User: One residue stands out in this starting model: a tryptophan in the nanobody's first binding loop, pressed into a greasy patch of the target. Here are the sequences. What is it doing there?
Target, UPF0235 protein E2A64_00925 from Hyphomicrobiales: MTRLEGRIRFEVRLTPNAGRDEVSGLGEDADGKPHLKIRVTAIPEKGKANKALIALLSKSLRVPKGAIAIVSGETNRVKTLEIEGQPAEIETALNELVAG
Starting nanobody: QVQLVESGGGLVQAGGSLRLSCAASGNIHGWYTMGWYRQTPGSQRELVATIVFAGRRPAGNTNYVDSVKGRFTISGDNAKNTVYLQMSSLKPEDTAVYYCNLKLSPFGSDDLYNYWGQGTQVTVSS

Computed backbone of the complex, before any changes:
Amino acid sequence: MTRLEGRIRFEVRLTPNAGRDEVSGLGEDADGKPHLKIRVTAIPEKGKANKALIALLSKSLRVPKGAIAIVSGETNRVKTLEIEGQPAEIETALNELVAG
Amino acid sequence: QVQLVESGGGLVQAGGSLRLSCAASGNIHGWYTMGWYRQTPGSQRELVATIVFAGRRPAGNTNYVDSVKGRFTISGDNAKNTVYLQMSSLKPEDTAVYYCNLKLSPFGSDDLYNYWGQGTQVTVSS
Repeated sequence: MTRLEGRIRFEVRLTPNAGRDEVSGLGEDADGKPHLKIRVTAIPEKGKANKALIALLSKSLRVPKGAIAIVSGETNRVKTLEIEGQPAEIETALNELVAG
Repeated sequence: QVQLVESGGGLVQAGGSLRLSCAASGNIHGWYTMGWYRQTPGSQRELVATIVFAGRRPAGNTNYVDSVKGRFTISGDNAKNTVYLQMSSLKPEDTAVYYCNLKLSPFGSDDLYNYWGQGTQVTVSS
């Protein structure tokens, strides 16, 4: 997660067409870099999966949808997201969300 | 800035068990991967097991090299930035120096900082 002034940036691996919407914890890439794993029921067409991703995170982190943006990898499985707000509060919410 | 201290190595008979511990200290925030690698003389370090952390808690996938699946278990300790490797049904080919590793990706950075412990010897005799 990147601590920009008033923003947090992090990576998500999105699995569309799943059995249910869920935050599935953290995974890692081949180099060992962590990312948030998210599953959505939405199909990966016409931005539906990305919209479902944003909706799920908005609900899970209790932040407005408008505070959440996909800043890179919009058409890729692994995406970079950015959330506007207080970085320490968002970091705490993200860590609580995945620590189960 | 991050220091890793391993313990728990030693000599054990084939079929036996050992538990390795690795305590991390220093300024660790966000998401990071901890794990165990092993190395025999003349070879590259081989991944053994990894676990992903969110803050001070284990929070995600564990991964294992195929040769240890079902025999080794990696786990984390809440609040102490500590990982364990429970090794069971040990075989002579598990003999190696075992290194603790922490991979820290500062949030949104291109960089992945690798930290290594000094290693602990595990010797499995027949």

Reply: That is Trp31, in CDR1. It packs on the target's Phe10, Leu26, Pro34, His35, Leu36 and Leu94, and hydrogen-bonds to the target's Asn95. Around it, the binder's Thr33 bonds to the backbone of the target's Gly32, and Thr50 to the target's Glu28. In CDR3, Phe107 packs on the target's Glu91 and Leu112 on its Asp31 and Lys33. Numbers simply run along each chain. Everything here, poses and binding effects alike, is predicted from modelled structures, not measured.

User: Take Phe107Tyr with Gly108Leu, both in CDR3. Is this variant predicted to bind less or more avidly than the starting design?

Reply: Equally avidly, by prediction, so the start remains the best design so far. Phe107 loses its backbone hydrogen bond to the target's Thr2 and its packing on Glu91; Tyr107 only brushes the target's Arg3. Leu108 gains packing on the target's Leu4, where Gly108 had light contact. The nonpolar gain may offset the losses.

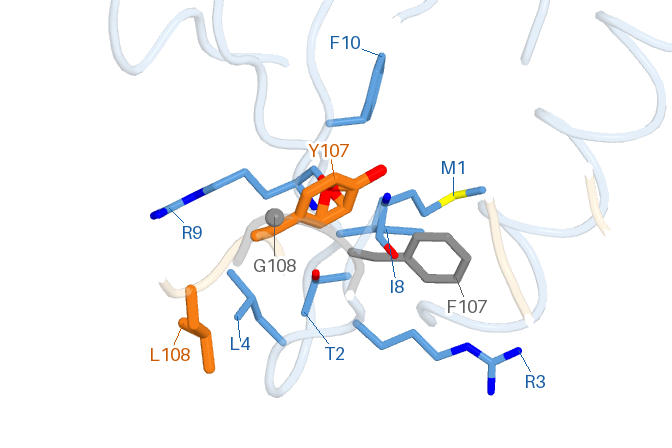
Phe107Tyr and Gly108Leu near the target's Thr2, Arg3 and Leu4, with the old side chains gray, the new ones orange and the target's residues blue. Dashes in these pictures mark polar contacts in a single prediction; some don't hold up in repeat predictions, and the text doesn't count them.

User: Summarise the predicted binding consequence of Ala54Ser in CDR2 together with Phe107Gly.

Reply: Enhanced binding is predicted, and both mutations carry forward. Ser54 hydrogen-bonds to the target's Asn95, where Ala54 packed on it. Gly107 keeps only slight contact with the target's Thr2 and Arg3, but its neighbours Gly108 and Ser109 gain backbone hydrogen bonds to Arg3 and Thr2 respectively. Losing the bulky ring may let the loop sit closer, though the pair can't be credited separately.

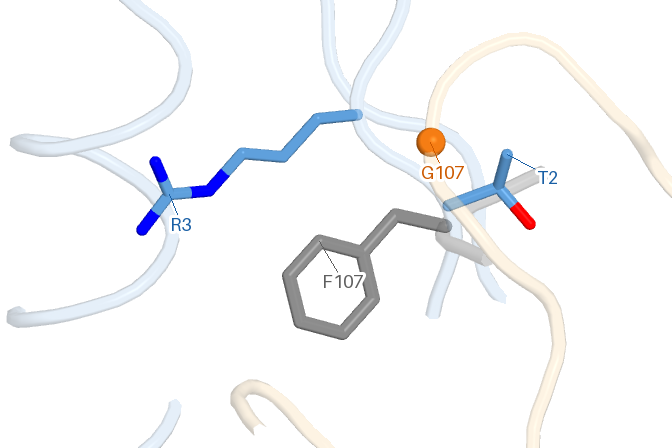
Phe107Gly beside the target's Thr2 and Arg3.

User: Now Phe53Trp in CDR2 with Gly107Trp. What is the predicted consequence?

Reply: Decline, and a large one in the predictions; the best design so far stands. Trp53 touches the target's Leu26 as lightly as Phe53 did. Trp107 gains plenty: packing on the target's Ile8, Phe10, Glu91 and Leu94, plus a hydrogen bond to Glu91. Yet Trp31 loses its bond to the target's Asn95 and its packing on Met1, and Gly30 its backbone bond to Glu91. The new bulk probably crowds Trp31, since both rings use Phe10 and Leu94.

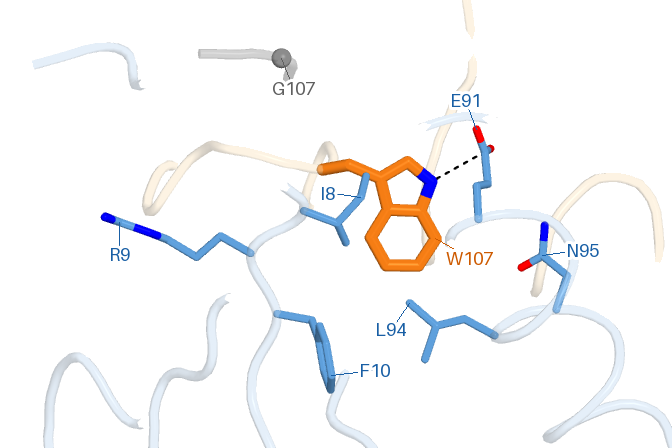
Gly107Trp among the target's Ile8, Phe10, Glu91 and Leu94.

User: Does the variant with Ser105Asp and Ser109Arg, both in CDR3, come out as binding less or more avidly than the best design so far?

Reply: Equally avidly, as modelled, so neither mutation is kept. Ser105 had only light contacts; Asp105 forms a salt bridge with the target's Lys33 and a hydrogen bond to its Thr2. Against that, Ser109 gives up its backbone bond to Thr2, Arg109 finds no lasting partner, and Gly108 loses its backbone bond to the target's Arg3. Gains and losses plausibly cancel.

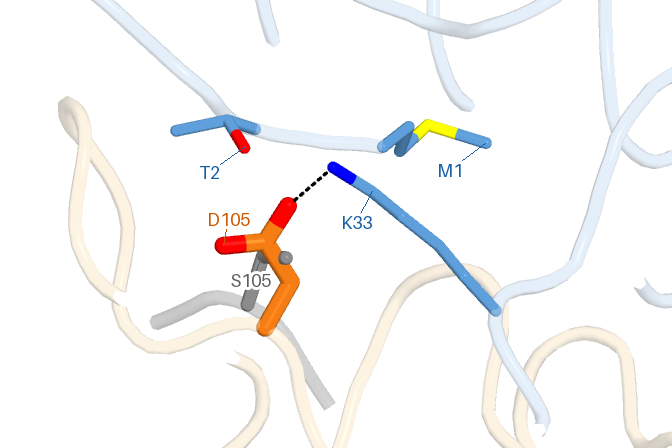
Ser105Asp beside the target's Met1, Thr2 and Lys33.

User: Summarise what is predicted for Thr33Leu in CDR1 with Ser105Phe in CDR3.

Reply: Much reduced binding is predicted, and the best design so far is unchanged. Thr33 had its hydrogen bond to the backbone of the target's Gly32, and Ser105 touched Met1, Thr2 and Lys33 lightly. The model offers no trustworthy placement for the variant, so new contacts can't be read. Leucine cannot replace that side-chain bond, which may contribute.

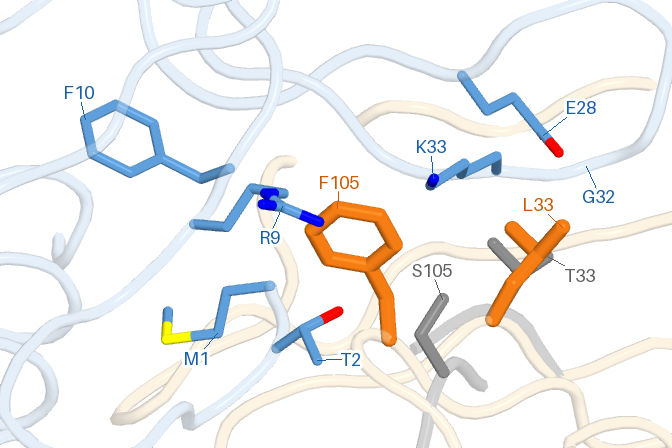
Thr33Leu and Ser105Phe near the target's Met1, Glu28, Gly32 and Lys33.

User: And Thr33Trp with Val52Ile in CDR2: a verdict on the expected consequence?

Reply: Decline, again predicted to be large, with nothing carried forward. Before the change, Thr33 bonds to the backbone of the target's Gly32, while Val52 packs on Leu26, Glu28 and Pro34. Afterwards the pose is too uncertain to interpret. Tryptophan's size at position 33 is a possible cause, but the two mutations are not separated.

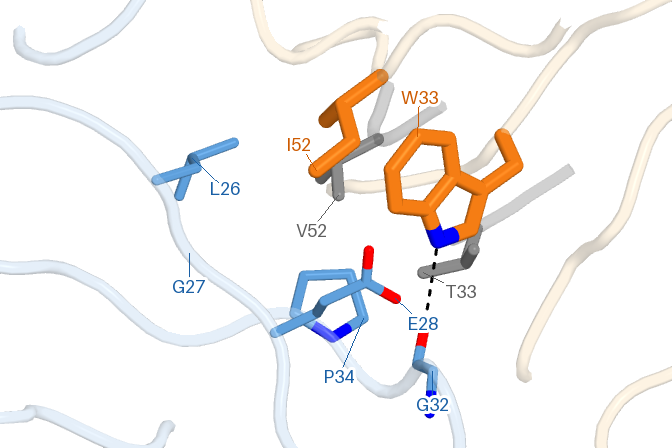
Thr33Trp and Val52Ile near the target's Leu26, Glu28, Gly32 and Pro34.

User: Gly55Ser, in CDR2, comes alone. Is it predicted to bind less or more avidly?

Reply: Equally avidly, according to the predictions, and Gly55 stays. Glycine and serine both make only glancing contact with the target's Asn95. With so little changed, a similar result is unsurprising.

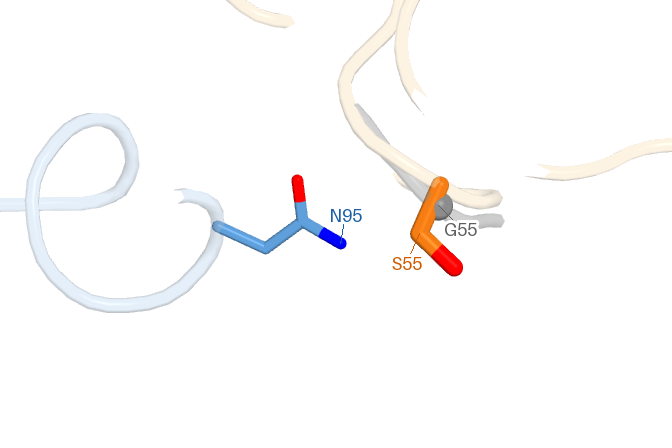
Gly55Ser beside the target's Asn95.

User: Next, Ser54Ala with Ser105Thr. Summarise the predicted consequence.

Reply: Enhanced binding is predicted, and both mutations join the best design so far. Ala54, now back as in the start, swaps Ser54's hydrogen bond to the target's Asn95 for packing on it. Thr105 gains a side-chain hydrogen bond to the backbone of the target's Met1, where Ser105 had only light contacts. That bond may help, but the result belongs to the pair.

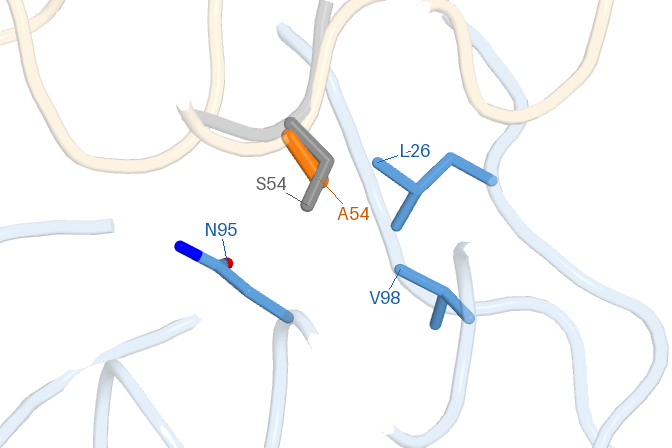
Ser54Ala near the target's Leu26, Asn95 and Val98.

User: What do the predictions give for Thr33Ile with Gly107Trp?

Reply: Decline, a large one as predicted, so Thr33 and Gly107 remain. Thr33 was bonded to the target's Gly32 backbone, and Gly107 just grazed Arg3. The variant's pose can't be relied on, so the contacts don't explain the fall. Isoleucine does lack the hydroxyl needed for Thr33's bond.

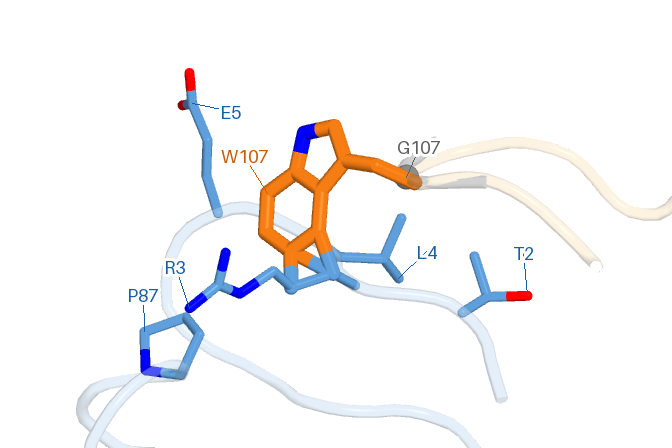
Gly107Trp near the target's Thr2, Arg3, Leu4 and Pro87.

User: Thr105Gln is a single mutation. Does it come out binding less or more avidly than the best design so far?

Reply: More avidly, by prediction, and Gln105 carries forward. It keeps the side-chain hydrogen bond to the backbone of the target's Met1 and adds packing on Met1 and Lys33. Pro106 and Gly108 also gain backbone bonds to the target's Thr2, while Asp110 loses its bond there. Glutamine's longer polar side chain probably suits this edge, and here no second mutation blurs the credit.

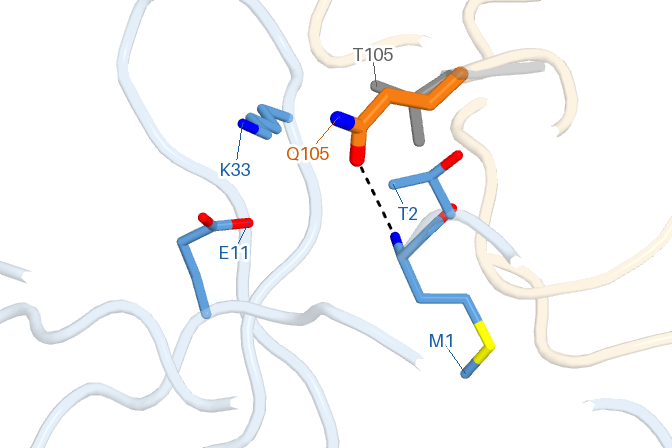
Thr105Gln beside the target's Met1, Thr2 and Lys33.

User: Summarise the predicted effect of Tyr32Asn in CDR1 with Arg57Lys in CDR2.

Reply: Reduced binding is predicted, and neither is kept. Position 32 grazes the target's Pro34 before and after; Lys57 loses Arg57's light touch on Ala99. The larger shifts lie elsewhere: His29 no longer packs on the target's Arg3, nor Gln105 on Met1 and Lys33, although Gln105 and Asp110 gain hydrogen bonds to Thr2. How the mutations cause this isn't clear from the contacts.

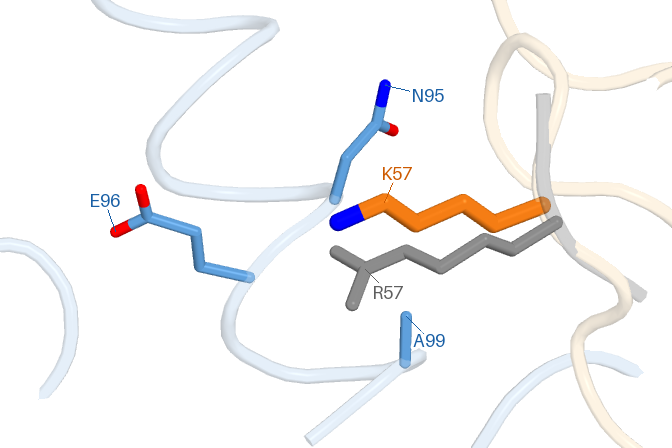
Arg57Lys near the target's Asn95, Glu96 and Ala99.

User: Thr33Lys with Ala54Thr: a verdict on the predicted consequence?

Reply: Decline, large in the predictions, leaving the best design so far as it was. Thr33's bond to the target's Gly32 backbone and Ala54's packing on Asn95 were the contacts at stake. No dependable pose emerges for the variant, so its contacts give no explanation, and the two mutations can't be told apart.

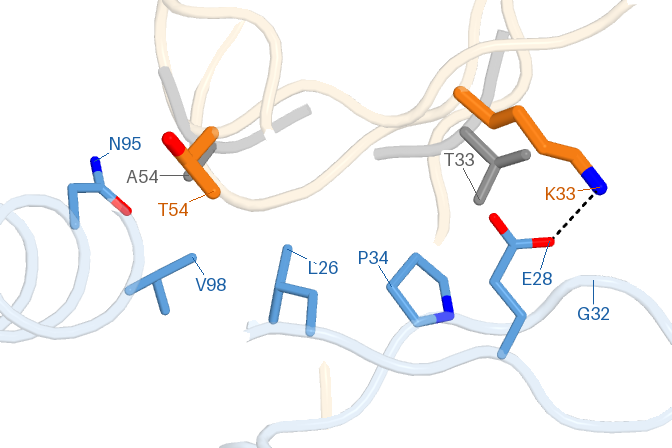
Thr33Lys and Ala54Thr near the target's Glu28, Gly32, Pro34 and Asn95.

User: Is the variant with His29Asp in CDR1 and Gly107Ala expected to bind less or more avidly?

Reply: Less avidly, by prediction, so both are dropped. His29 packed on the target's Arg3; Asp29 forms a salt bridge with it, but also sits near Glu91, another negative charge. That repulsion may eat into the gain. Ala107 still only grazes Arg3. Meanwhile Gln105 trades its packing on Met1 and Lys33 for a bond to Thr2, and Pro106 loses its backbone bond to Thr2.

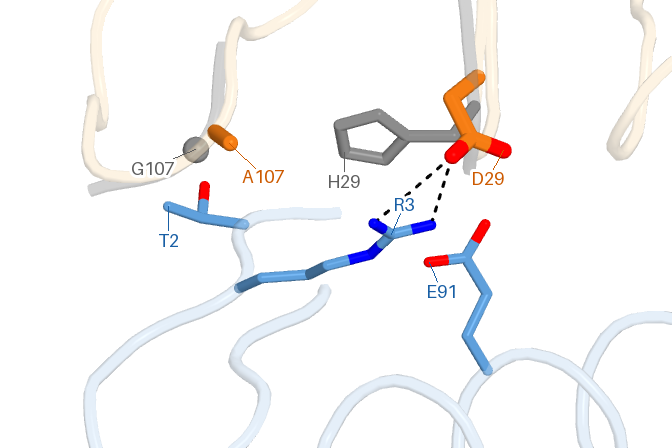
His29Asp and Gly107Ala near the target's Thr2, Arg3 and Glu91.

User: Now Leu112Gln in CDR3, on its own. Summarise the predicted consequence.

Reply: Much reduced binding is predicted, and Leu112 stays. Leucine packed on the target's Lys33; Gln112 holds no lasting contact. Thr50's bond to Glu28, Gln105's packing on Lys33 and Gly108's backbone bond to Thr2 disappear too. More polar glutamine probably makes a poorer nonpolar contact here, and the fall belongs to this mutation alone.

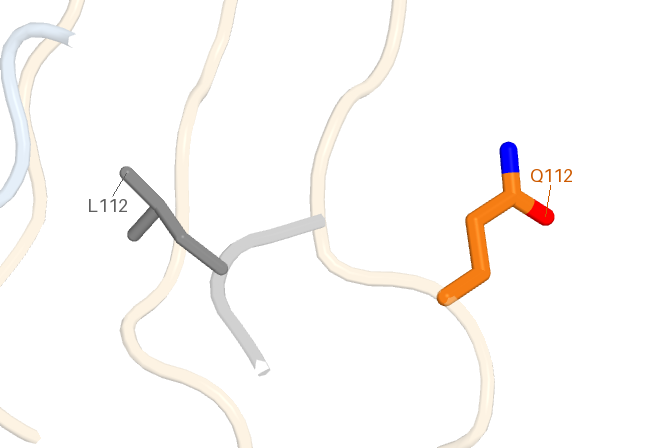
Leu112Gln, with no target residue close enough to be drawn.

User: His29Asp returns, this time with Thr50Tyr in CDR2. A verdict on the predicted consequence?

Reply: Decline, and a large one as modelled; neither is kept. Asp29 merely grazes the target's Glu91. Tyr50 keeps Thr50's hydrogen bond to Glu28 and packs on it as well. But Thr33 loses its bond to the Gly32 backbone, Val52 its packing on Pro34, and Asn63 its bond to Glu28. Tyrosine's bulk may disturb these neighbours, though Asp29 could share the blame.

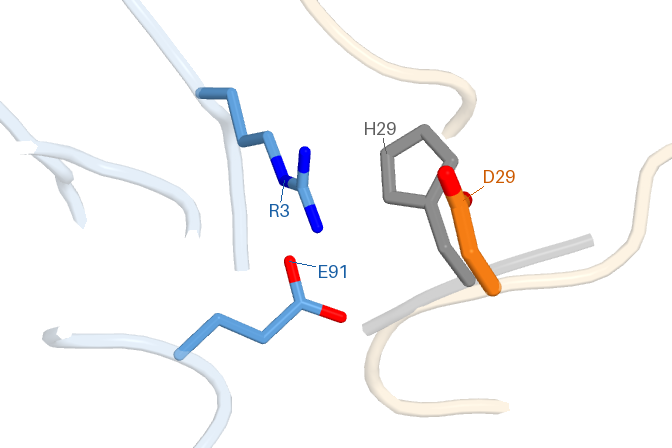
His29Asp near the target's Arg3 and Glu91.

User: With Gly30Asn and Thr33Val, both in CDR1, is binding predicted to be less or more avid?

Reply: Far less avid, by prediction, so the best design so far holds. Asn30 keeps the backbone bond to the target's Glu91, packs on Met1 and bonds to its backbone. Val33 packs on Glu28 and Pro34 but loses the bond to the Gly32 backbone. His29's packing on Arg3, Gln105's on Met1 and Pro106's backbone bond to Thr2 also go, despite new contacts from Ala59 and Asn61. Valine is close to threonine in size but has no hydroxyl, so the lost bond may matter.

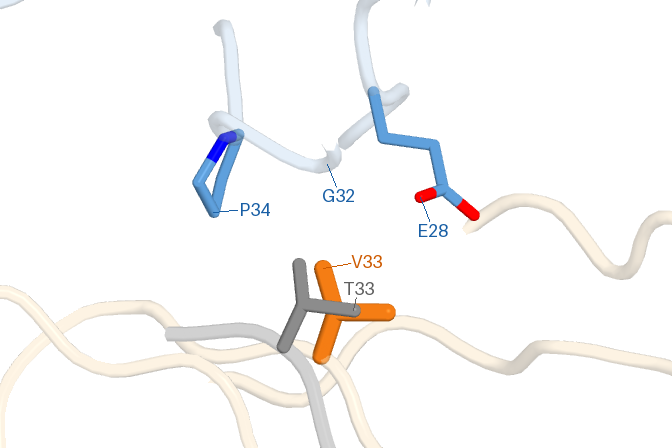
Thr33Val beside the target's Glu28, Gly32 and Pro34.

User: Summarise the predicted consequence of Thr50Ile with Ala54Leu, both in CDR2.

Reply: Much reduced binding is predicted, and neither is carried forward. Thr50 had bonded to the target's Glu28, and Ala54 had packed on Asn95. The variant's pose is unreliable, so what replaces these is unknown. Isoleucine cannot make a side-chain hydrogen bond to Glu28, one possible factor.

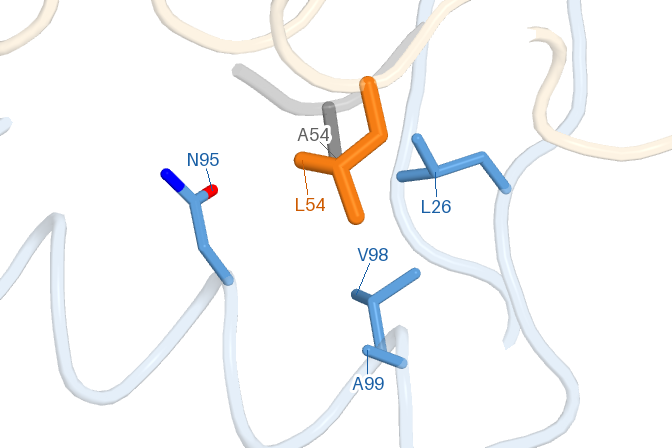
Ala54Leu near the target's Leu26, Asn95, Val98 and Ala99.

User: And Gly108Lys with Leu112Lys, in CDR3: the predicted consequence?

Reply: Decline, once more a large predicted one, and both are rejected. Gly108's backbone bonds to the target's Thr2 and Arg3 vanish, as does Leu112's packing on Lys33, and neither new lysine finds a stable contact. Thr50's bond to Glu28 and Gln105's packing are lost as well, while Pro106 gains packing on Lys33. Adding positive charge near the target's Arg3 and Lys33 is probably unfavourable.

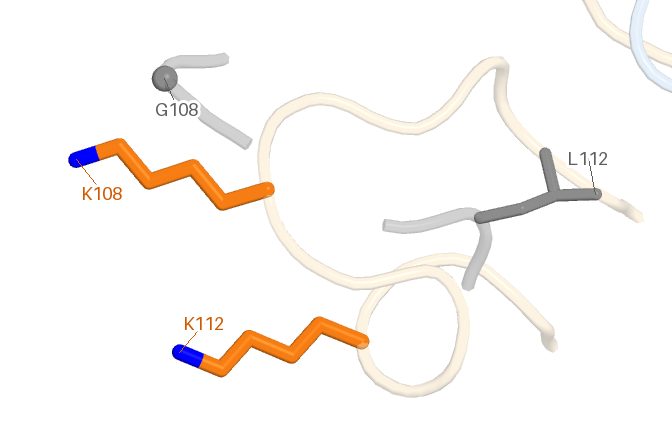
Gly108Lys and Leu112Lys, with no target residue close enough to be drawn.

User: So where does that leave the design?

Reply: The overall best is the variant that introduced Gln105. It differs from the start by Ser105Gln and Phe107Gly, and is predicted to bind far better than the start.
Final nanobody: QVQLVESGGGLVQAGGSLRLSCAASGNIHGWYTMGWYRQTPGSQRELVATIVFAGRRPAGNTNYVDSVKGRFTISGDNAKNTVYLQMSSLKPEDTAVYYCNLKLQPGGSDDLYNYWGQGTQVTVSS

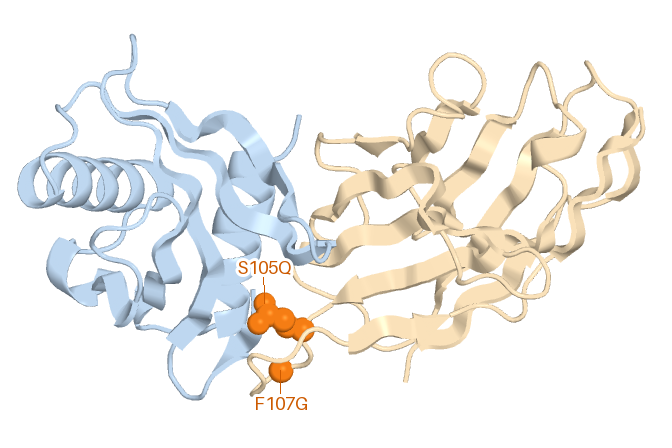
The whole final complex, with the target pale blue, the binder pale orange and the side chains that differ from the start as orange spheres.

User: What does this target want from a binder, then?

Reply: The predictions favor a large aromatic at position 31, filling the patch around the target's Phe10, Leu26, Pro34 and Leu94, though Trp31 itself was never varied. Beside it, keep a small hydroxyl residue at 33 for the Gly32 backbone: every replacement there fell far behind, though always with a partner mutation. Thr50, facing Glu28, and Val52 also look worth keeping, with the same doubt.

At 54, small alanine or serine appears in the successful designs, while threonine and leucine appear only in poor, paired variants. Position 55 tolerates serine.

In CDR3, the clearest lessons come from single mutations: a long polar glutamine at 105, reaching Met1 and Lys33, and a nonpolar leucine at 112, against Lys33. Glycine at 107 is favored, less certainly, as it arrived with Ala54Ser; tryptophan there did badly in both its pairings. Backbone bonds from 106, 108 and 109 to the target's Thr2 and Arg3 complete the edge.

What to avoid, then, is bulk at 107 that competes with Trp31, loss of the hydroxyl at 33, polar or charged replacements at 112, and, more tentatively, aspartate at 29 near Glu91. A new contact is no guarantee: several variants gained some and were still predicted to bind worse.